# Reading a nanobody's interface with rhodanese

Our starting design is a nanobody (VHH) modelled with all three of its CDR loops against a rhodanese from Flavobacteriaceae.

Target sequence: MIKFLKSLFGINSNTNNNIKVLDVQTFKKAVTNKKVQLIDVRTANEYNAGCIKKAKNIDVFSGKFTSEVNKLDKEKPVYVYCRSGGRSKRATKKIVDLGFKEIYDLKGGILNYN

Starting nanobody: EVQLVESGGGLVQPGGSLTLSCAASGSDFDLYHMAWYRQAPGKKRELVAGITFDGNTYYMDSVKGRFTISRDNAKNSVYLQMNSLRAEDTAVYYCAARSITSPTIGEDSFYWGQGTLVTVSS

Every structure and binding effect here comes from computation, not measurement. Numbering runs sequentially along each chain, not by an antibody scheme, and residues belong to the nanobody unless marked as the target's.

In CDR1, D30 and L31 meet target K29, while H33 rests on target L8 and F9 and hydrogen-bonds to target E102. In CDR2, F53 covers target L22 and D54 pairs with target K20. In CDR3, R98 forms a salt bridge with target E102, and I100 and I105 combine nonpolar contacts with backbone hydrogen bonds. Each mutant is made from the running best and compared with it.

## 1. D28L and F53Y

D28 grazes target K29 and K34, and F53 lies against target L22. How would you rate this pair of mutations?

Prediction: Harmful, most likely. No reliable binding arrangement emerges. Losing an acid near lysines could matter, as could adding a hydroxyl at a nonpolar contact, but we cannot separate the two.

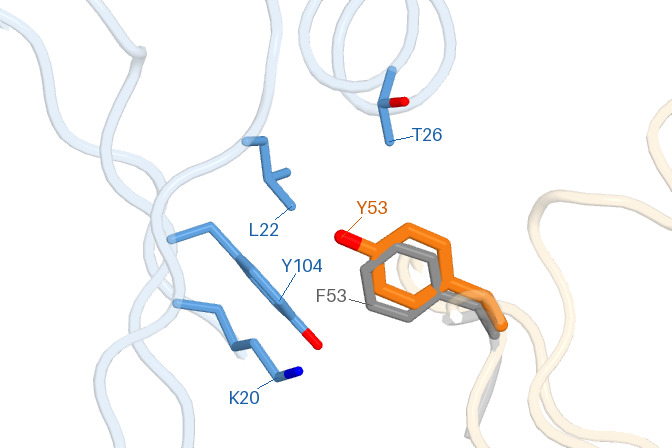
F53Y near target K20, L22, T26 and Y104, with the old side chain gray, the new one orange and target residues blue. The close-ups each come from a single predicted structure, whose polar contacts are dashed; the text counts only contacts that most of the models share.

## 2. T52S

T52, in CDR2, brushes target L8 and F9. Is serine here affinity-enhancing, affinity-reducing or neutral?

Prediction: Affinity-enhancing, and T52S joins the running best. Serine, one methyl group smaller, makes only light contact with target L5. These faint contacts do not explain the gain.

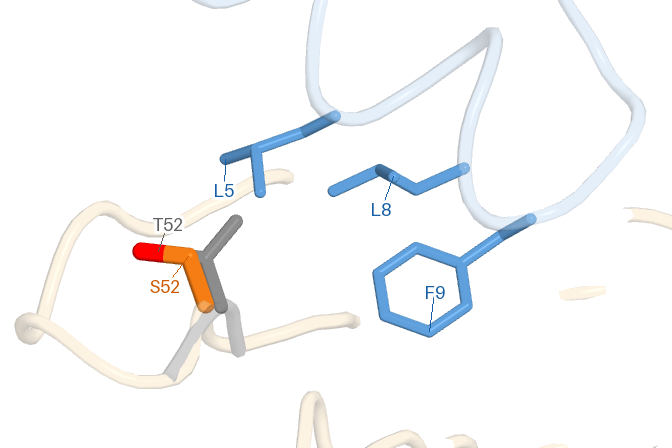
T52S beside target L5, L8 and F9.

## 3. H33V and T101Q

H33 sits on target L8 and F9, and T101, in CDR3, on target A30. Good idea or bad idea for binding?

Prediction: Bad idea; expected binding drops sharply. The nanobody's placement becomes uncertain. Valine may leave a gap where the ring sits, or the longer glutamine may crowd the target's helix.

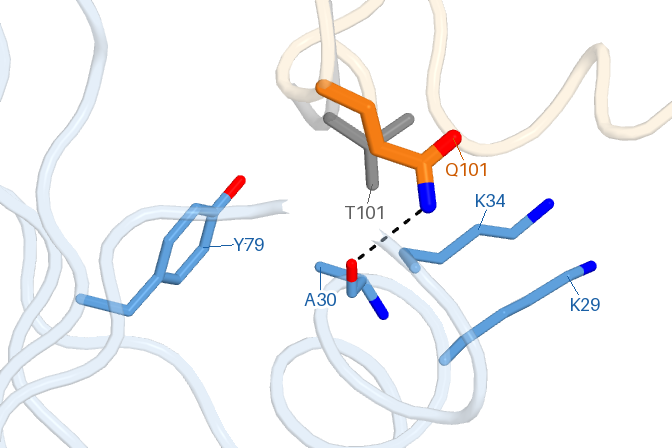
T101Q among target K29, A30, K34 and Y79.

## 4. I100F

I100 nestles against target A30 and Y104, and its backbone hydrogen-bonds to target Y79. How does phenylalanine rate as a replacement?

Prediction: Very harmful, most likely. The complex cannot be modelled with confidence. Both side chains are hydrophobic, so the likely trouble is the ring's size and shape.

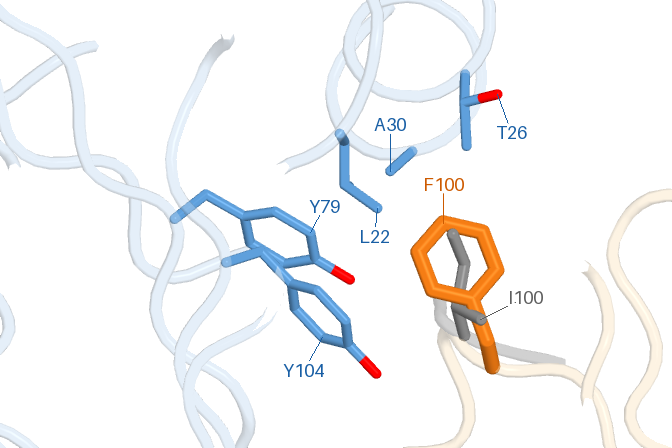
I100F with target L22, T26, A30, Y79 and Y104.

## 5. I100N

Take the same isoleucine, against target A30 and Y104. How would you classify a mutant with asparagine, similar in size but polar?

Prediction: Strongly affinity-reducing. Again no dependable fit appears. Taken with the phenylalanine result, this suggests a site that needs both nonpolar character and a compact shape.

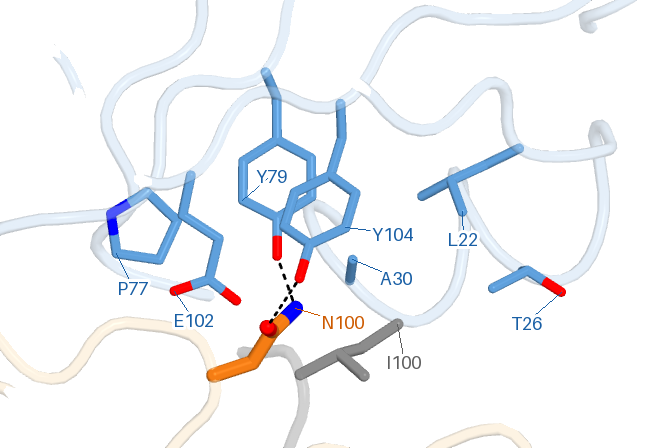
I100N surrounded by target residues including L22, A30, Y79 and Y104.

## 6. D30Y and P103D

D30 forms a salt bridge with target K29, while P103, in CDR3, skims target K76. Is changing both a good idea?

Prediction: Bad idea; computed binding falls steeply. No convincing complex forms. Tyrosine cannot keep the charge pair, and removing proline may loosen the loop; either could be responsible.

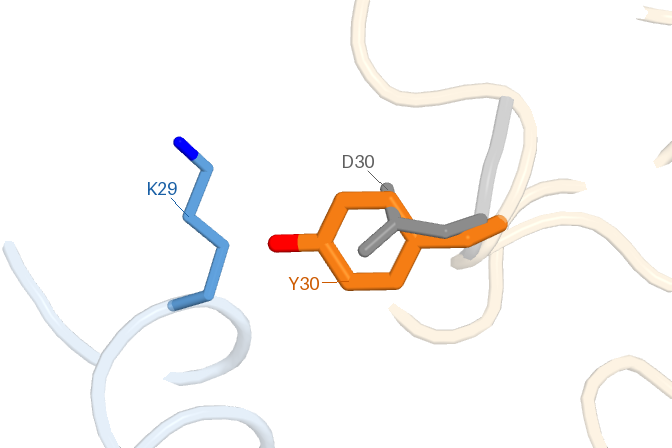
D30Y next to target K29.

## 7. S102M

S102, in CDR3, just reaches target P77. How would you rate a long, nonpolar methionine here?

Prediction: Neutral, most likely, so the running best keeps serine. Methionine finds no lasting partner, suggesting that its length adds little. The backbone hydrogen bond between I105 and target E75 also disappears, without an evident net cost.

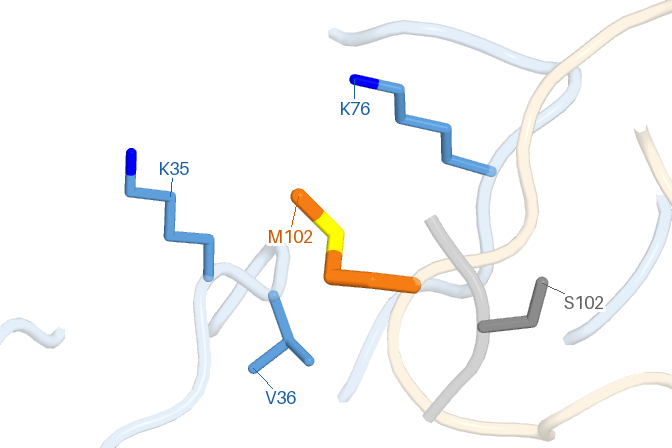
S102M with target K35, V36 and K76.

## 8. H33P and Y58R

H33 contacts target L8 and F9, and Y58, in CDR2, leans on target K6 and I11. Does this mutant enhance affinity, reduce it or leave it alone?

Prediction: It greatly reduces modelled affinity, and the binding geometry is unresolved. Proline may distort CDR1, or arginine may be unwelcome beside target K6. Both H33 replacements fare badly, but each has a companion mutation.

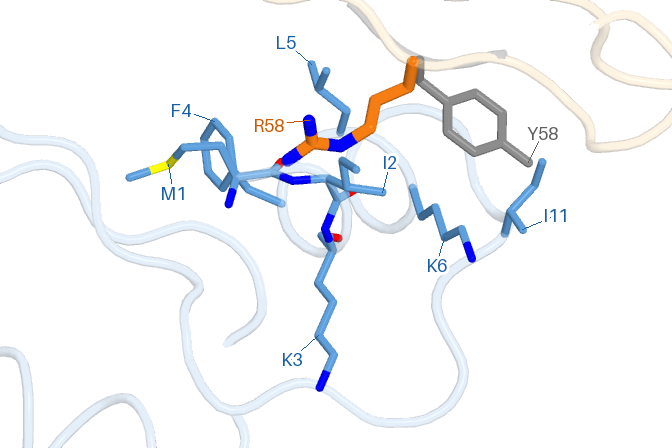
Y58R laid onto the earlier design's pose, near target residues including L5, K6 and I11.

## 9. T101D

T101 rests against target A30, with target lysines nearby. Is an acid here a good idea or a bad one?

Prediction: Bad idea; expected binding drops a long way, with no trustworthy placement. A charge is probably costly to bury against alanine, whereas threonine offers a methyl group. The earlier glutamine also lacks that small, branched shape.

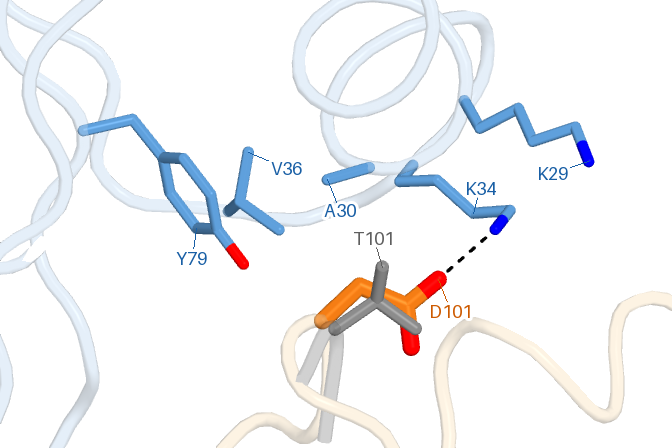
T101D among target K29, A30, K34, V36 and Y79.

## 10. L31E and I105N

L31 lies along target K29. I105 contacts target E75, K76, K101 and E102, and shares a backbone hydrogen bond with the first. How do two polar replacements rate?

Prediction: Very harmful, most likely. The nanobody finds no well-defined position. Lysine and glutamate have nonpolar stems, and either mutation may give up useful packing against them.

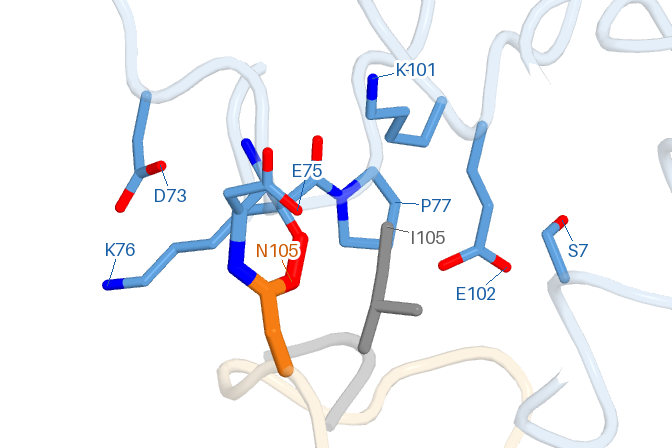
I105N near target residues including E75, K76, P77, K101 and E102.

## 11. D28S and S52T

D28 lightly touches target K29, as S52 does target L5. Where would you class a mutant that removes the acid and restores the original threonine?

Prediction: Strongly affinity-reducing, with no reliable complex. This agrees with the earlier preference for serine at 52, though losing negative charge near target K29 may contribute too.

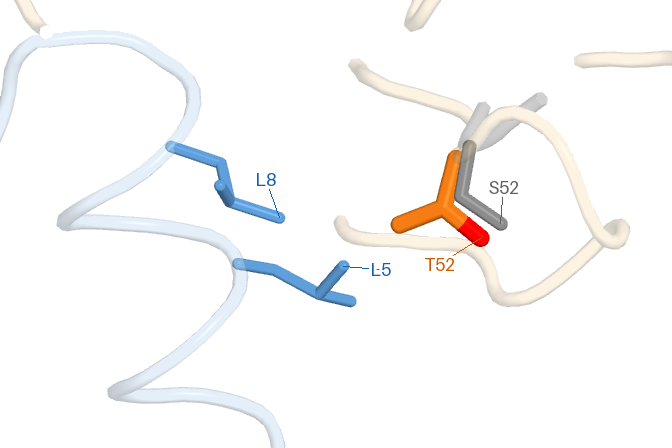
S52T beside target L5 and L8.

## 12. S102A and D108E

In CDR3, S102 grazes target P77, and D108 has no consistent target contact. Good idea or bad idea?

Prediction: Good idea; computed affinity rises greatly, and both mutations are carried forward. A102 still only grazes target P77, and E108 remains without a partner. Elsewhere, D28 now settles against target K29, and I105 against target P77. A subtle reshaping of CDR3 is plausible, but neither mutation can take the credit alone.

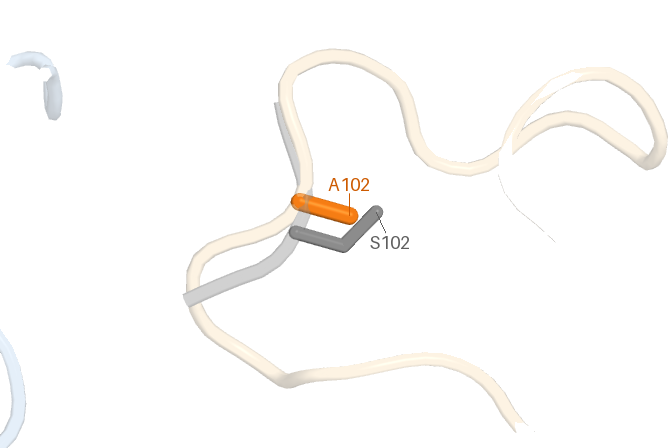
S102A, with no target residue close enough to be drawn.

## 13. M34W and T57G

M34, in CDR1, makes glancing contact with target F9, as does T57, in CDR2, with target I2 and L5. What is your rating?

Prediction: Very harmful, most likely. W34 still brushes target F9, while G57 loses touch. Framework L47 leaves target I11, although H33 gains a hydrogen bond to target Y104 and I105 meets target K76. Tryptophan's bulk or glycine's flexibility may unsettle the loops.

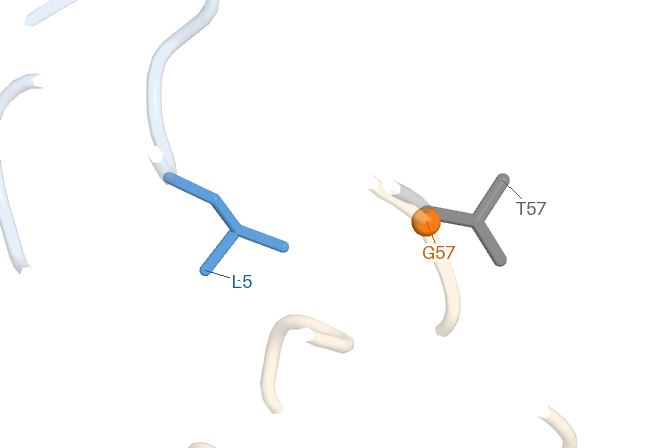
T57G near target L5.

## 14. Y58K

Y58 now lies against target L5, K6 and I11. Is lysine affinity-enhancing, affinity-reducing or neutral?

Prediction: Affinity-reducing. K58 only skims target S7, L8, G10 and I11. I105 gains contact with target K76, but L47 loses target F9 and I11. In this setting, lysine apparently fails to replace the ring's packing.

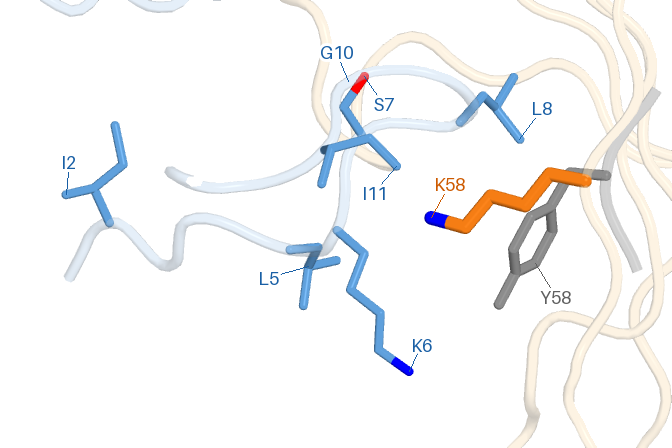
Y58K with target residues including L5, K6, S7, L8 and I11.

## 15. Y58K and T104S

Start again from Y58 on target L5, K6 and I11. T104, in CDR3, hydrogen-bonds to the backbone of target E75. Is changing them together a good idea?

Prediction: Good idea; modelled affinity rises, and both enter the running best. The nanobody shifts, and K58 rests on target L8. S104 only brushes target E75, and L47 loses target I11. T104S alone distinguishes this mutant from the previous one, so it may permit a placement that suits lysine. Its effect without K58 is untested.

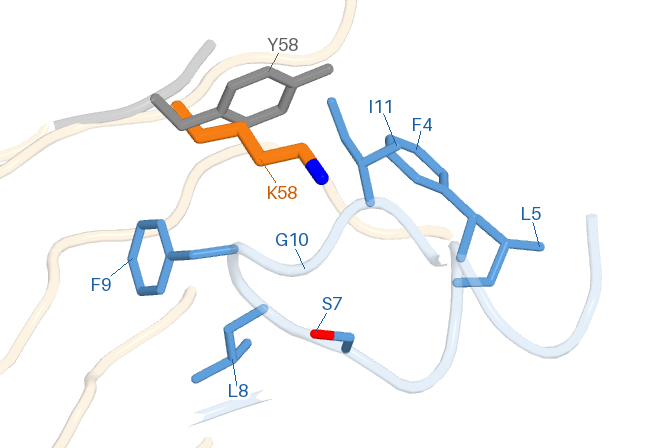
Y58K in the double mutant, near target residues including L5, L8, F9 and I11.

## 16. D28Y and F110R

D28 lies against target K29 and forms salt bridges with target K29 and K34. F110, in CDR3, now has no stable target contact. How does this pair rate?

Prediction: Very harmful, most likely. Y28 keeps the packing but loses both bridges, and R110 finds no partner. The nanobody moves: A35, Y37 and P103 meet target L8, F4 and K76, respectively, while I105 loses its hydrogen bond to target E75 and its contacts with target P77 and K101. The losses probably outweigh the gains, though either mutation could drive the move.

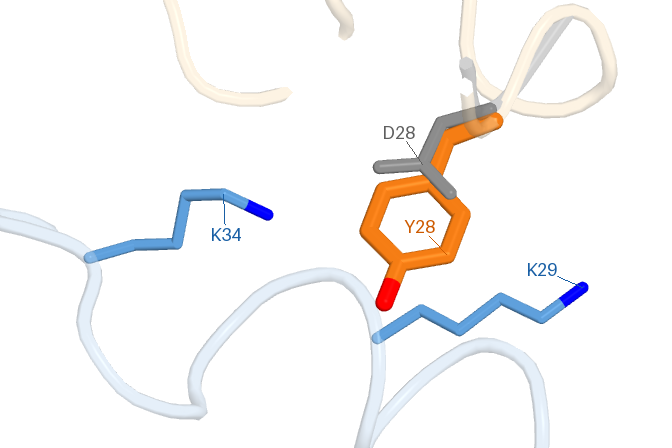
D28Y beside target K29 and K34.

## 17. I105E

I105 contacts target E75, P77, K101 and E102, retaining its backbone hydrogen bond. How would you classify glutamate here?

Prediction: Strongly affinity-reducing. The nanobody repositions, and E105 forms a salt bridge with target K6 but sits near the like-charged target E75. Repulsion and lost nonpolar packing likely cost more than the bridge returns. Lost packing would also fit the earlier mutant containing I105N.

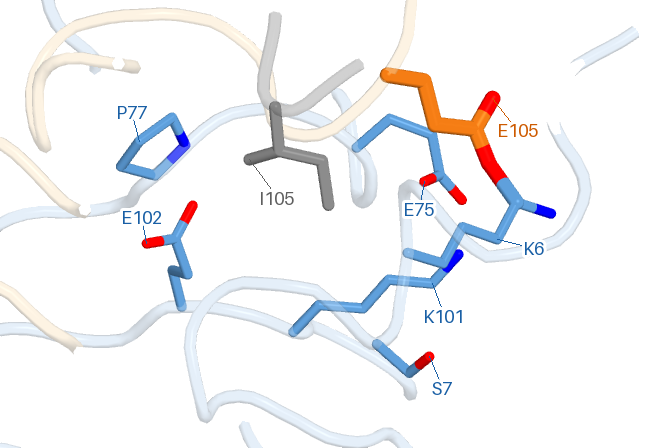
I105E among target K6, S7, E75, P77, K101 and E102.

## 18. F53T

F53 spans target K20, L22 and Y104. Is the smaller threonine a good idea or a bad one?

Prediction: Bad idea; expected binding drops heavily. T53 holds no persistent contact, probably because it is too short to reach the patch. The earlier mutant containing F53Y cautions that keeping a ring may not suffice.

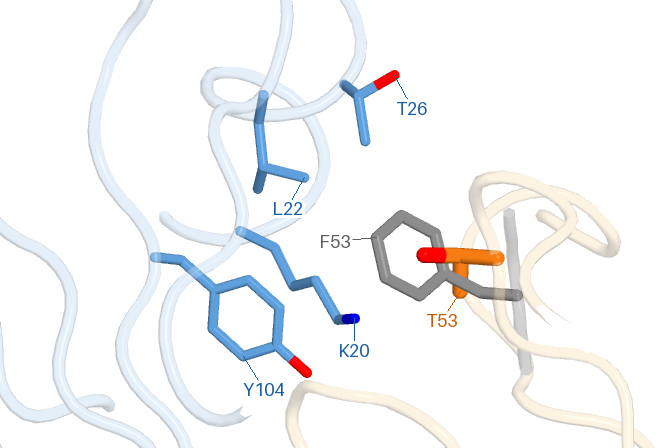
F53T with target K20, L22, T26 and Y104.

## What does this target want from a binder?

The overall best is mutant 15, carrying T52S, Y58K, S102A, T104S and D108E. It is predicted to bind far better than the starting design, with a confidently modelled interface.

Final nanobody: EVQLVESGGGLVQPGGSLTLSCAASGSDFDLYHMAWYRQAPGKKRELVAGISFDGNTKYMDSVKGRFTISRDNAKNSVYLQMNSLRAEDTAVYYCAARSITAPSIGEESFYWGQGTLVTVSS

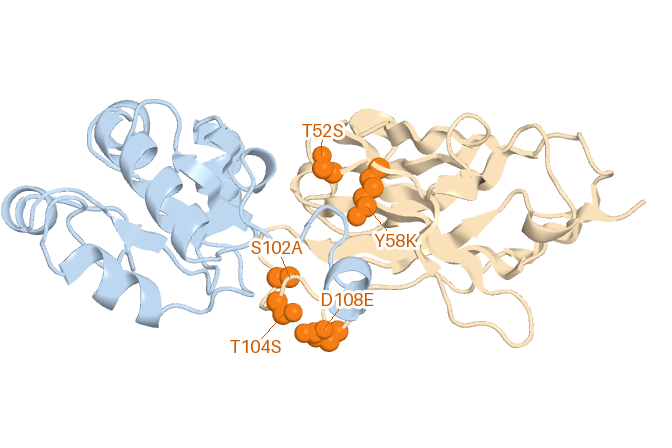
The final complex, with the target pale blue, the nanobody pale orange and side chains that differ from the start as orange spheres.

The predictions favor well-fitted nonpolar contacts: phenylalanine at 53 against target K20, L22 and Y104, isoleucine at 100 against target Y104, and isoleucine at 105 against target P77 and the neighboring charged residues' stems. A small, uncharged threonine at 101 suits target A30 and V36. Single mutations support each of these preferences.

Around them, the models favor complementary charges, though on less direct evidence: D28 and D30 facing target K29, D28 also reaching target K34, D54 facing target K20, and R98 facing target E102. H33, L47 and K58 cover target L8 and F9.

The predicted gains come largely from modest changes beside these anchors: serine at 52, alanine at 102 together with glutamate at 108, and lysine at 58 when serine occupies 104. The predictions argue against shrinking F53, making I100 bulky or polar, and placing acids at 101 or 105 merely because target lysines are nearby.